# Side chains against bacterial archease: a minibinder design walkthrough

Target, bacterial archease: MRYRYIDHTSDLGVEIYGQNLEALFANSLFAIFDNILDLNTVAIKETRKIELSGSTTEDLLMDWLRELVFIFATQFFIAKQVDQIVIKDNKLSAQISGERFDAARHKIKIEIKTPTYYMFKIDQTDKGYQATVVFDV

Starting binder: REYPLRRDYTPEEEELMEAGLKRAEFIYDYYQYKREKRGNNGLISEEELRKKIREYYEDLKYVYPEFSEELFEEMIDVFIEQL

The two are predicted to dock like this:
Amino acid sequence: MRYRYIDHTSDLGVEIYGQNLEALFANSLFAIFDNILDLNTVAIKETRKIELSGSTTEDLLMDWLRELVFIFATQFFIAKQVDQIVIKDNKLSAQISGERFDAARHKIKIEIKTPTYYMFKIDQTDKGYQATVVFDV
Amino acid sequence: REYPLRRDYTPEEEELMEAGLKRAEFIYDYYQYKREKRGNNGLISEEELRKKIREYYEDLKYVYPEFSEELFEEMIDVFIEQL
Repeated sequence: MRYRYIDHTSDLGVEIYGQNLEALFANSLFAIFDNILDLNTVAIKETRKIELSGSTTEDLLMDWLRELVFIFATQFFIAKQVDQIVIKDNKLSAQISGERFDAARHKIKIEIKTPTYYMFKIDQTDKGYQATVVFDV
Repeated sequence: REYPLRRDYTPEEEELMEAGLKRAEFIYDYYQYKREKRGNNGLISEEELRKKIREYYEDLKYVYPEFSEELFEEMIDVFIEQL
């Protein structure tokens, strides 16, 4: 299970899972775009590279989430998958793939404004990691 | 009073303006976040914000090909005045 919904009245709250940090971050990308539209309508046509650094793992995850929301908002890029991701020494290097929004083929289900710090956390569990994120929509 | 900020917009122009203003808000929030992460707690300058918004005009036209440069510049002016 990559993510599940958490109870929240007016925003999008998710709990995201990963066996390691790379999986956690990849599944957070899936949680964002699986909510924005039907990923079955998205083809793999383009790639993007993302390079980030942070002071903590939580800072890095927040930067990752903001970057994904930003490239969709500004370039209309829909990320369907993570091709490669490496997280080491509080640095992230990733390649993601998908395509730009096409009104003839894609229908936006929700608009995500921003990830928030409300209830934002990463916990270590017996199965790896889980993160709680509430998005303003 | 300094310049006409408002004119009659067609319904199509209103839709474009709304789309552009949403994108400008994302751009503002993103670069303000990046400044704060670097320890800069001051607001992004108007000059720099206009530059950043203009950097994404061609991407905006990819989805909204009828978004003229003139209307886009009007949208920026409206956004800055709301700040």

Every structure, contact and outcome described here was computed, not measured in a laboratory.

## 1. Asp29Asn and Asp59Asn

The first design changed Asp29 in the binder's first helix and Asp59 in its second, with the starting binder as the reference. The Asp29Asn, Asp59Asn variant was predicted to show much weaker binding than the reference, which was kept.

Residue 29 had no steady contact with the target before or after. Asp59 had rested on the target's Gln75 and formed a salt bridge with its Arg100. Asn59 instead hydrogen-bonded to the backbone of the target's Ala73 and touched Phe76. Asparagine is neutral, so losing the charge pairing with Arg100 may have cost more than the new hydrogen bond returned.

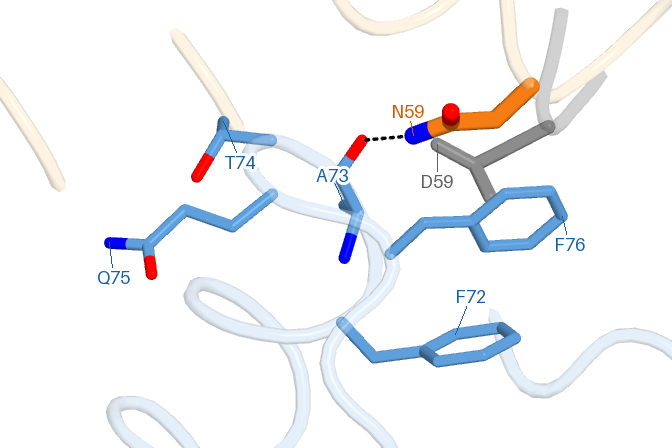
Asp59Asn, with the old side chain in gray on the old binder laid onto the new pose, the new one in orange, and the target's Phe72, Ala73, Thr74, Gln75 and Phe76 in blue. The close-ups each come from a single predicted structure, whose polar contacts are dashed; only those that persist from model to model count as bonds in the text.

## 2. Lys34Gln and Val63Glu

The next design altered Lys34 in helix 1 and Val63 in helix 2. Predicted affinity class for Lys34Gln, Val63Glu: severely compromised. The reference did not change.

Lys34 had made only slight contact with the target's Leu52 and Glu67, and Gln34 made none that lasted. Val63 had sat against the target's Phe76. Glu63 stayed there, but a charged side chain is a poor match for a greasy aromatic ring, which may explain part of the loss. Elsewhere, the binder's Arg23 lost its packing on the target's Ala73, and Tyr33 its packing on Asp63.

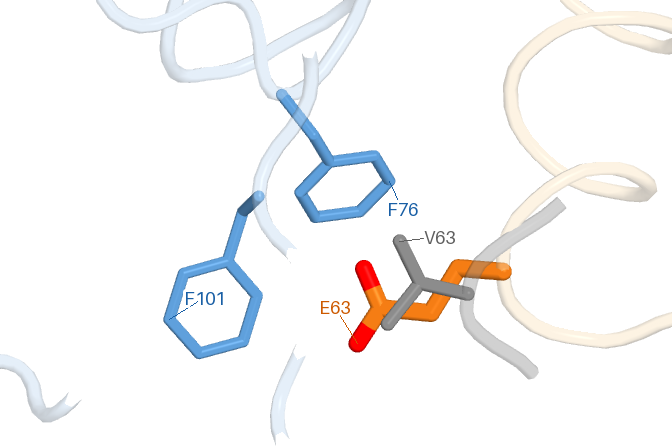
Val63Glu beside the target's Phe76 and Phe101.

## 3. Phe26Val and Asp29Asn

Here Phe26, in helix 1, became valine, and Asp29Asn was tried again without the change at residue 59. With Phe26Val and Asp29Asn, the overall complex seems more tightly bound in the model, by a clear margin. This design became the new reference.

Val26 kept all of Phe26's contacts, with the target's Val69, Ala73 and Lys113, despite being smaller. Asn29 grazed Arg66, Lys113 and Thr114. The neighbors changed more: the binder's Arg23 gained a salt bridge with the target's Glu111, and Glu25 gained one with Lys113. These new pairs of opposite charges may account for the gain, though the design doesn't show which substitution brought them about.

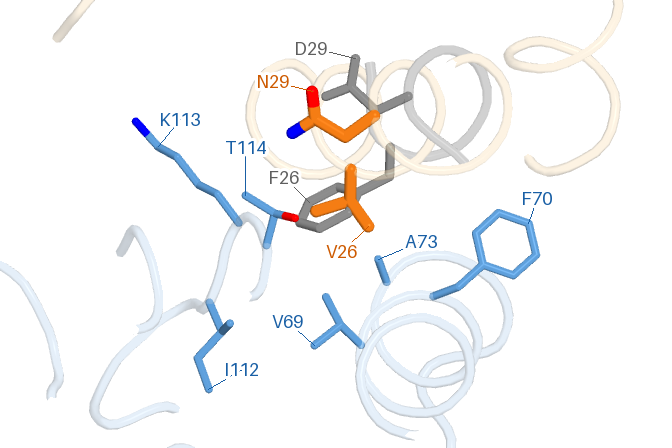
Phe26Val and Asp29Asn near the target's Val69, Phe70, Ala73, Ile112, Lys113 and Thr114.

## 4. Tyr30Phe and Tyr33Leu

Two tyrosines in helix 1 were replaced with side chains that lack a hydroxyl. In the Tyr30Phe, Tyr33Leu variant, the predicted interaction with the target was greatly weakened, and the reference stayed in place.

Tyr30 had hydrogen-bonded to the target's Glu67 while packing on Arg66, Glu67 and Phe70. Phe30 kept only the packing on Glu67 and Phe70. Tyr33 had hydrogen-bonded to Asp63 and packed on Met62, Asp63 and Arg66, whereas Leu33 touched only Arg66. This stretch of the target mixes charged and greasy residues, and tyrosine can serve both. Losing two polar groups at once probably hurt, but the pair can't be separated.

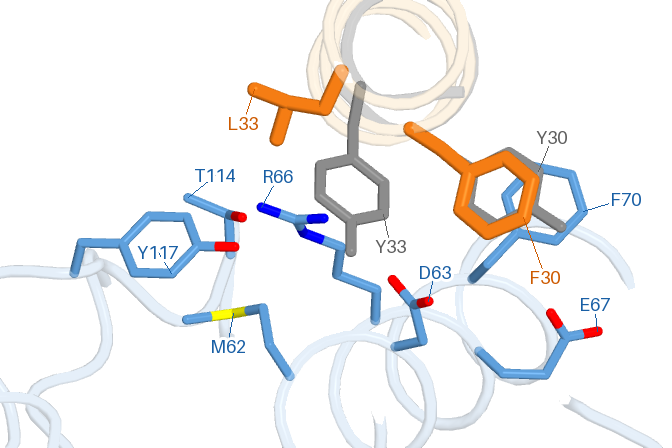
Tyr30Phe and Tyr33Leu among the target's Met62, Asp63, Arg66, Glu67, Phe70, Thr114 and Tyr117.

## 5. Glu2Arg and Tyr56Ala

This design changed Glu2, in the loop before helix 1, and Tyr56, in helix 2. Together, Glu2Arg and Tyr56Ala were predicted to render the binder about as sticky toward the target as before. They were not carried forward.

Glu2 had only brushed the target's Lys113, and Arg2 lost even that. Tyr56 had packed on Phe70 and Thr74, and Ala56 reached only Thr74. Alanine's small size explains the lost contact with Phe70. The steady prediction suggests that this contact contributed little.

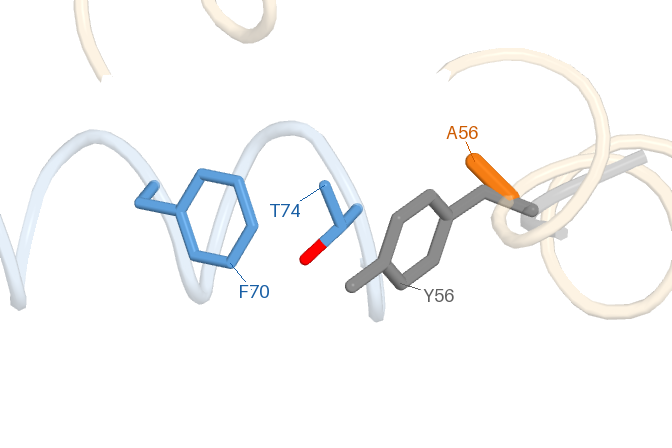
Tyr56Ala beside the target's Phe70 and Thr74.

## 6. Arg23Trp and Tyr30Arg

Both substitutions fell in helix 1, at two positions in steady contact with the target. The Arg23Trp, Tyr30Arg variant was predicted to show far weaker binding than the reference, which was retained.

Arg23 had done several jobs: a salt bridge with the target's Glu111, a hydrogen bond to the backbone of Ala73, and packing on Ala73 and Phe76. Trp23 offered only a hydrogen bond to the backbone of Thr74. Arg30 did form a salt bridge with Glu67 and still packed on Phe70. Tryptophan carries no charge to pair with Glu111, which may be one source of the loss. The binder's Glu25 also lost its salt bridge with Lys113.

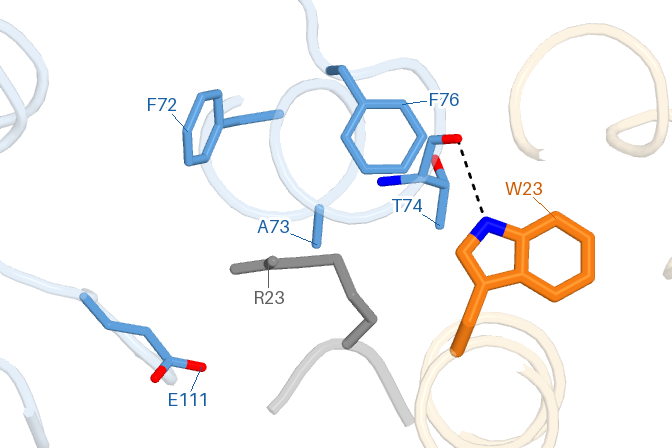
Arg23Trp near the target's Phe72, Ala73, Thr74, Phe76 and Glu111.

## 7. Tyr28Lys and Asn29Asp

This design put lysine at position 28 and restored the original aspartate at position 29, both in helix 1. Predicted affinity class for Tyr28Lys, Asn29Asp: unaltered. The reference kept Tyr28 and Asn29.

Residue 28 had no steady target contact in either form. Asn29 had grazed the target's Arg66, Lys113 and Thr114, and Asp29 still grazed Arg66 and Thr114. With so little contact at stake, even changes of charge apparently mattered little here.

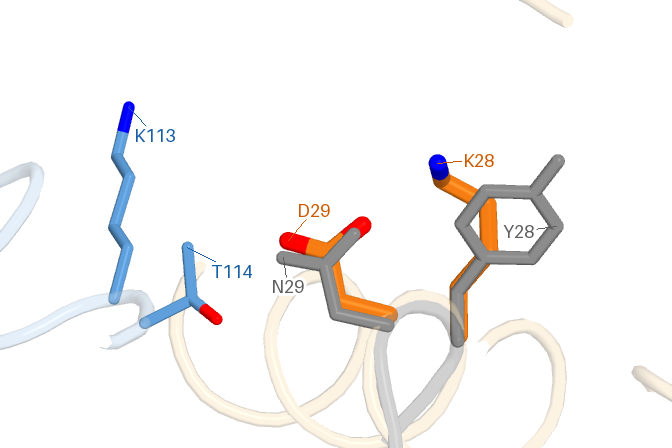
Asn29Asp and Tyr28Lys, with the target's Lys113 and Thr114.

## 8. Glu2Leu and Ile27Asp

Glu2, in the leading loop, became leucine, and Ile27, in helix 1, became aspartate. With Glu2Leu and Ile27Asp, the overall complex seems much more loosely bound in the model. The reference was unchanged.

Leu2 gave up the faint contact with the target's Lys113, as Arg2 had done earlier without a predicted penalty. Ile27 had packed on Thr74, while Asp27 only grazed Phe70. A charged side chain suits this partly greasy spot poorly, a likely contributor to the loss. The binder's Lys34 also lost its salt bridge with the target's Glu67, and Tyr56 its packing on Phe70.

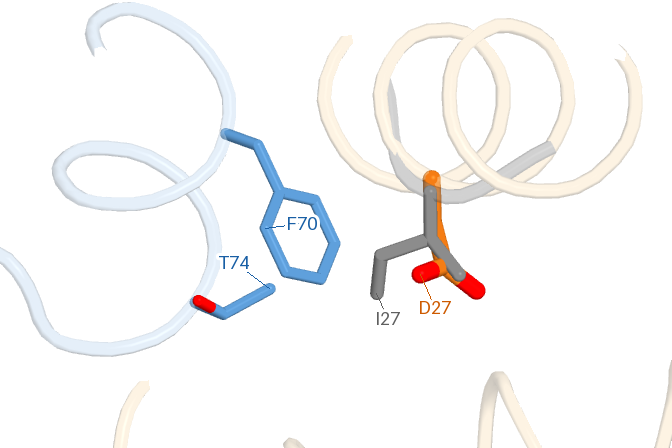
Ile27Asp beside the target's Phe70 and Thr74.

## 9. Lys22Arg and Lys37Arg

Two lysines in helix 1 became arginines, keeping their positive charge. In the Lys22Arg, Lys37Arg variant, the predicted interaction with the target was preserved, neither better nor worse, so the reference stood.

Lys22 had packed on the target's Glu111. Arg22 added a salt bridge with that residue and a hydrogen bond to its backbone, but also came close to Lys113, which has the same charge. Lys37 had packed on and paired with Asp63. Arg37 paired with both Asp59 and Asp63 of the target and hydrogen-bonded to Tyr117. The repulsion near Lys113 may have offset some of the gains, but the contacts alone don't settle it.

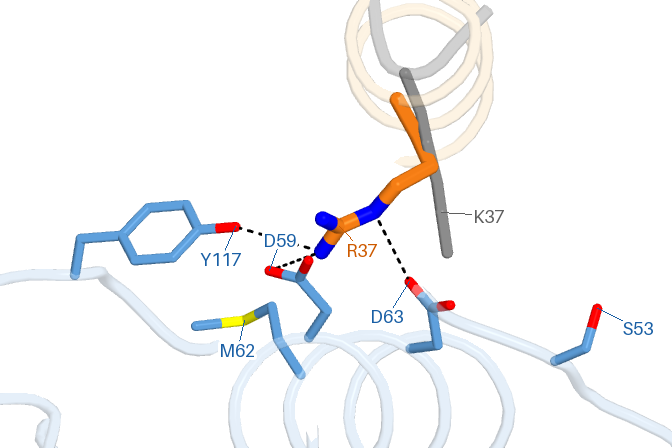
Lys37Arg among the target's Ser53, Asp59, Met62, Asp63 and Tyr117.

## 10. Arg23Phe and Tyr56Arg

Arg23 in helix 1 became phenylalanine, and Tyr56 in helix 2 became arginine. Together, Arg23Phe and Tyr56Arg were predicted to render the binder far less sticky toward the target. The reference was kept.

Arg56 held the same packing on the target's Phe70 and Thr74 as the tyrosine. Phe23 packed on Thr74 and Phe76, but lost the salt bridge with Glu111 and the hydrogen bond to the backbone of Ala73. Aromatic bulk probably couldn't replace those polar contacts.

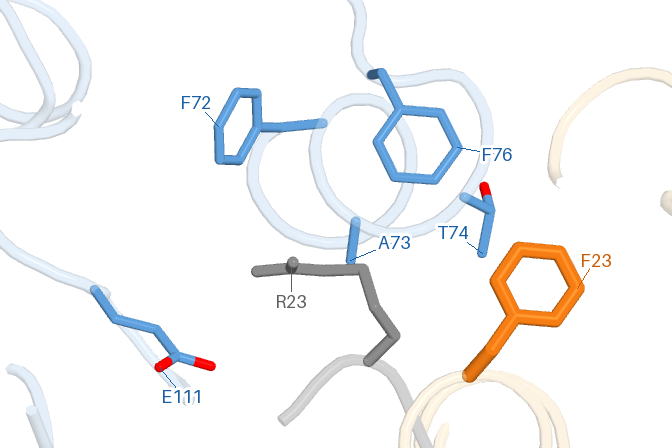
Arg23Phe near the target's Phe72, Ala73, Thr74, Phe76 and Glu111.

## 11. Arg23Leu and Tyr31Phe

Both substitutions lay in helix 1. The Arg23Leu, Tyr31Phe variant was predicted to show weaker binding than the reference, a clear drop, and it was set aside.

Phe31 kept Tyr31's packing on the target's Phe70. Leu23 touched only Thr74, losing Arg23's links to Glu111, Ala73 and Phe76. An uncharged leucine can't pair with Glu111, a plausible reason for the decline.

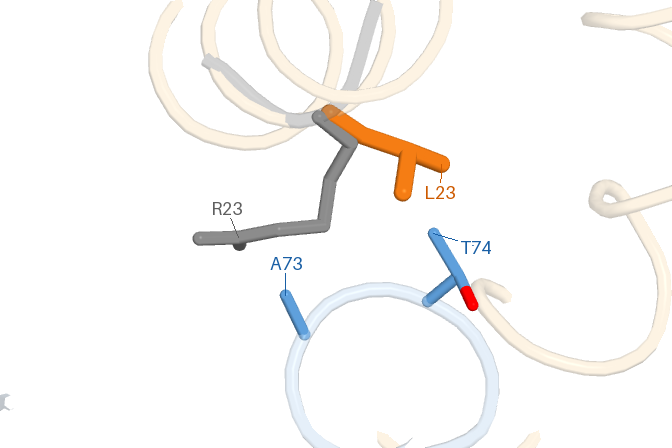
Arg23Leu, with the old binder laid onto the new pose, beside the target's Ala73 and Thr74.

## 12. Arg23Ile and Leu60His

This design placed isoleucine at position 23 in helix 1 and histidine at position 60 in helix 2. Predicted affinity class for Arg23Ile, Leu60His: severely compromised. The reference remained.

Ile23 merely grazed the target's Ala73. Leu60 had packed on Phe76. His60 moved to Thr74 and Gln75, with a hydrogen bond to the backbone of Thr74. Isoleucine again removed the charge facing Glu111, which probably hurt, but the share due to histidine is unknown.

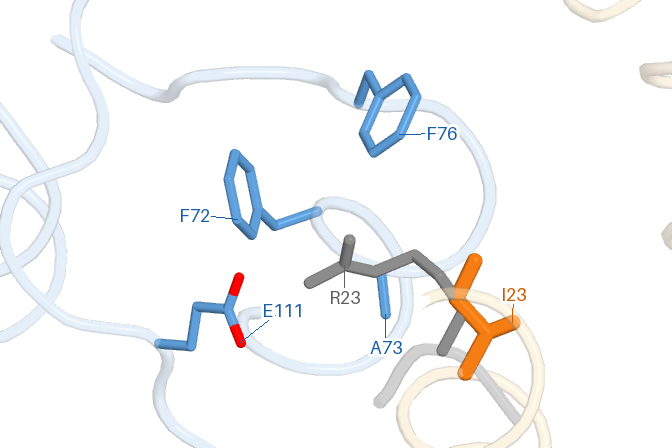
Arg23Ile near the target's Phe72, Ala73, Phe76 and Glu111.

## 13. Lys22Ile and Tyr62Glu

Lys22 in helix 1 became isoleucine, and Tyr62 in helix 2 became glutamate. With Lys22Ile and Tyr62Glu, the overall complex seems more tightly bound in the model, a clear gain, and this design became the reference.

Ile22 still packed on the target's Glu111. Tyr62 had packed on Arg100, while Glu62 only grazed it. The binder's Val26 gained packing on Phe70. Glutamate's charge is opposite to that of Arg100, which may have helped, but the contacts don't clearly explain the gain or divide the credit.

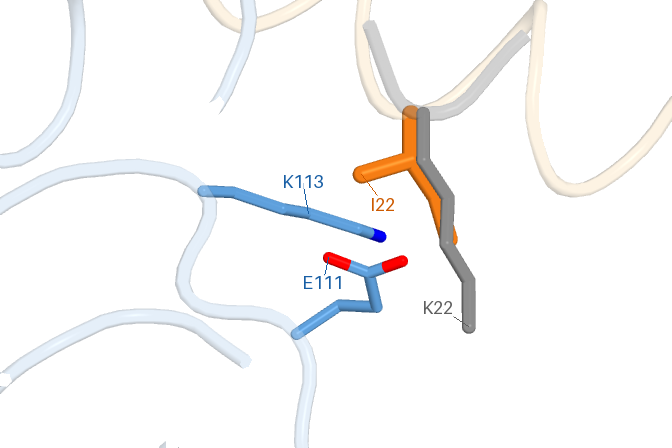
Lys22Ile beside the target's Glu111 and Lys113.

## 14. Val26Ala and Tyr33Ser

Two helix 1 side chains were made smaller. In the Val26Ala, Tyr33Ser variant, the predicted interaction with the target was clearly weakened, and the reference held.

Val26 had packed on the target's Val69, Phe70, Ala73 and Lys113. Ala26 only grazed Ala73 and Lys113. Ser33 kept Tyr33's contact with Arg66 but lost those with Met62 and Asp63, including the hydrogen bond. Both replacements were probably too small to fill the space.

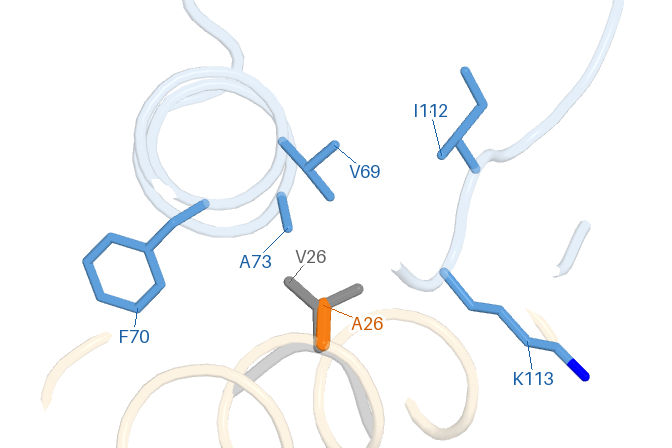
Val26Ala among the target's Val69, Phe70, Ala73, Ile112 and Lys113.

## 15. Ile27Trp and Tyr56Glu

Ile27 in helix 1 became tryptophan, and Tyr56 in helix 2 became glutamate. Together, Ile27Trp and Tyr56Glu were predicted to render the binder far less sticky toward the target, so they were not adopted.

Trp27 gained contacts, packing on the target's Phe70, Ala73 and Thr74 and hydrogen-bonding to the backbone of Ala73. Glu56 kept Thr74 but lost Phe70. The binder's Arg23 lost its own hydrogen bond to the backbone of Ala73, perhaps crowded out by the larger tryptophan. The contacts don't fully explain so large a drop.

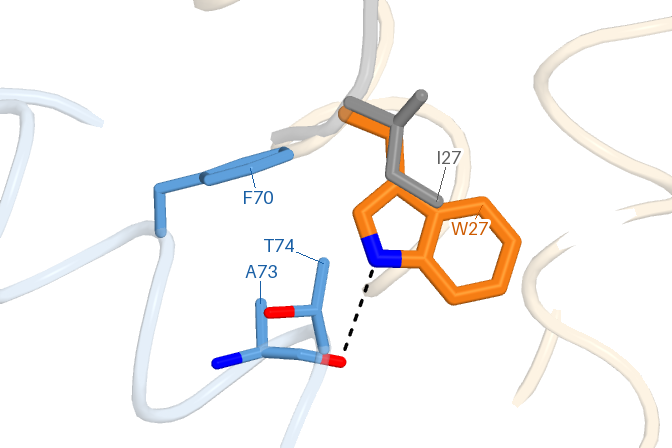
Ile27Trp beside the target's Phe70, Ala73 and Thr74.

## 16. Arg23Met and Tyr33Pro

Both substitutions were in helix 1. The Arg23Met, Tyr33Pro variant was predicted to show far weaker binding than the reference, which was kept.

Met23 packed only on the target's Phe76, and Pro33 had no steady contact. The binder also settled in a different pose, so contacts are hard to compare one by one. Proline tends to disrupt helices, which may have contributed.

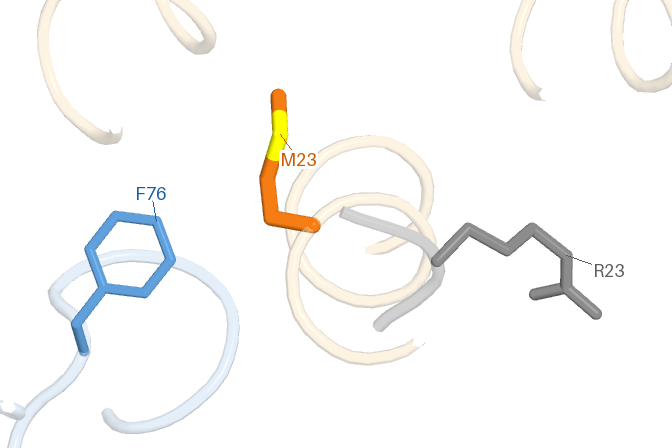
Arg23Met, with the old binder laid onto the new pose, beside the target's Phe76.

## The best design

The overall best was the design from section 13, predicted to bind far better than the starting binder. It carries Lys22Ile, Phe26Val, Asp29Asn and Tyr62Glu.

Final binder: REYPLRRDYTPEEEELMEAGLIRAEVIYNYYQYKREKRGNNGLISEEELRKKIREYYEDLKEVYPEFSEELFEEMIDVFIEQL

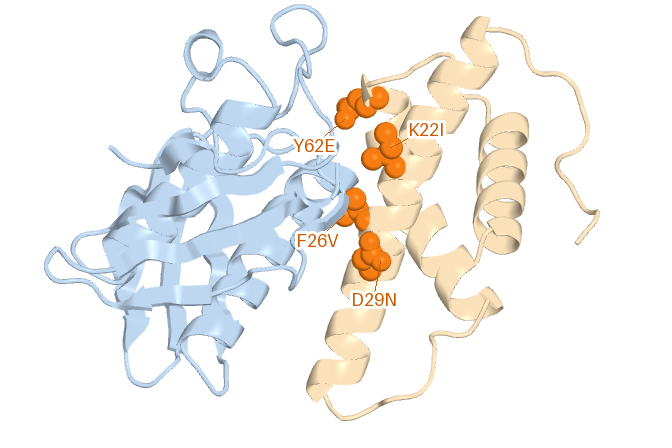
The whole final complex, with the target in pale blue, the binder in pale orange, and the side chains that differ from the start as orange spheres.

## What this target wants from a binder

The predictions favor a first helix that combines charge, tyrosine and modest greasy side chains. Position 23 has the most consistent case. Arginine there reaches the target's Glu111, Ala73 and Phe76, and the designs with tryptophan, phenylalanine, leucine, isoleucine or methionine were all predicted to do worse. Each came with a second substitution, so the size of arginine's own effect is unknown.

Tyrosine is favored at 30 and 33, where it packs and hydrogen-bonds to the target's Glu67 and Asp63. Every replacement tried there came in a design predicted to bind less well, again always in pairs. At 26, valine looks like a good size: it arrived in a design predicted to improve on phenylalanine, and alanine in one predicted to be worse. At 27, isoleucine is the safer choice over aspartate or tryptophan. A positive charge at 37 suits the target's Asp63, and lysine and arginine seem interchangeable.

In the second helix, greasy residues at 60 and 63 suit the target's Phe76, and the designs with histidine at 60 or glutamate at 63 were predicted to do poorly. Aspartate at 59 is worth keeping, though its evidence is a single paired design. Position 56 tolerated alanine, so its tyrosine seems less critical.

Positions 2, 28 and 29 touch the target little and appear forgiving. What to avoid, on these predictions, is losing the arginine at 23, trimming the tyrosines at 30 and 33, or setting a charge against the target's greasy patches.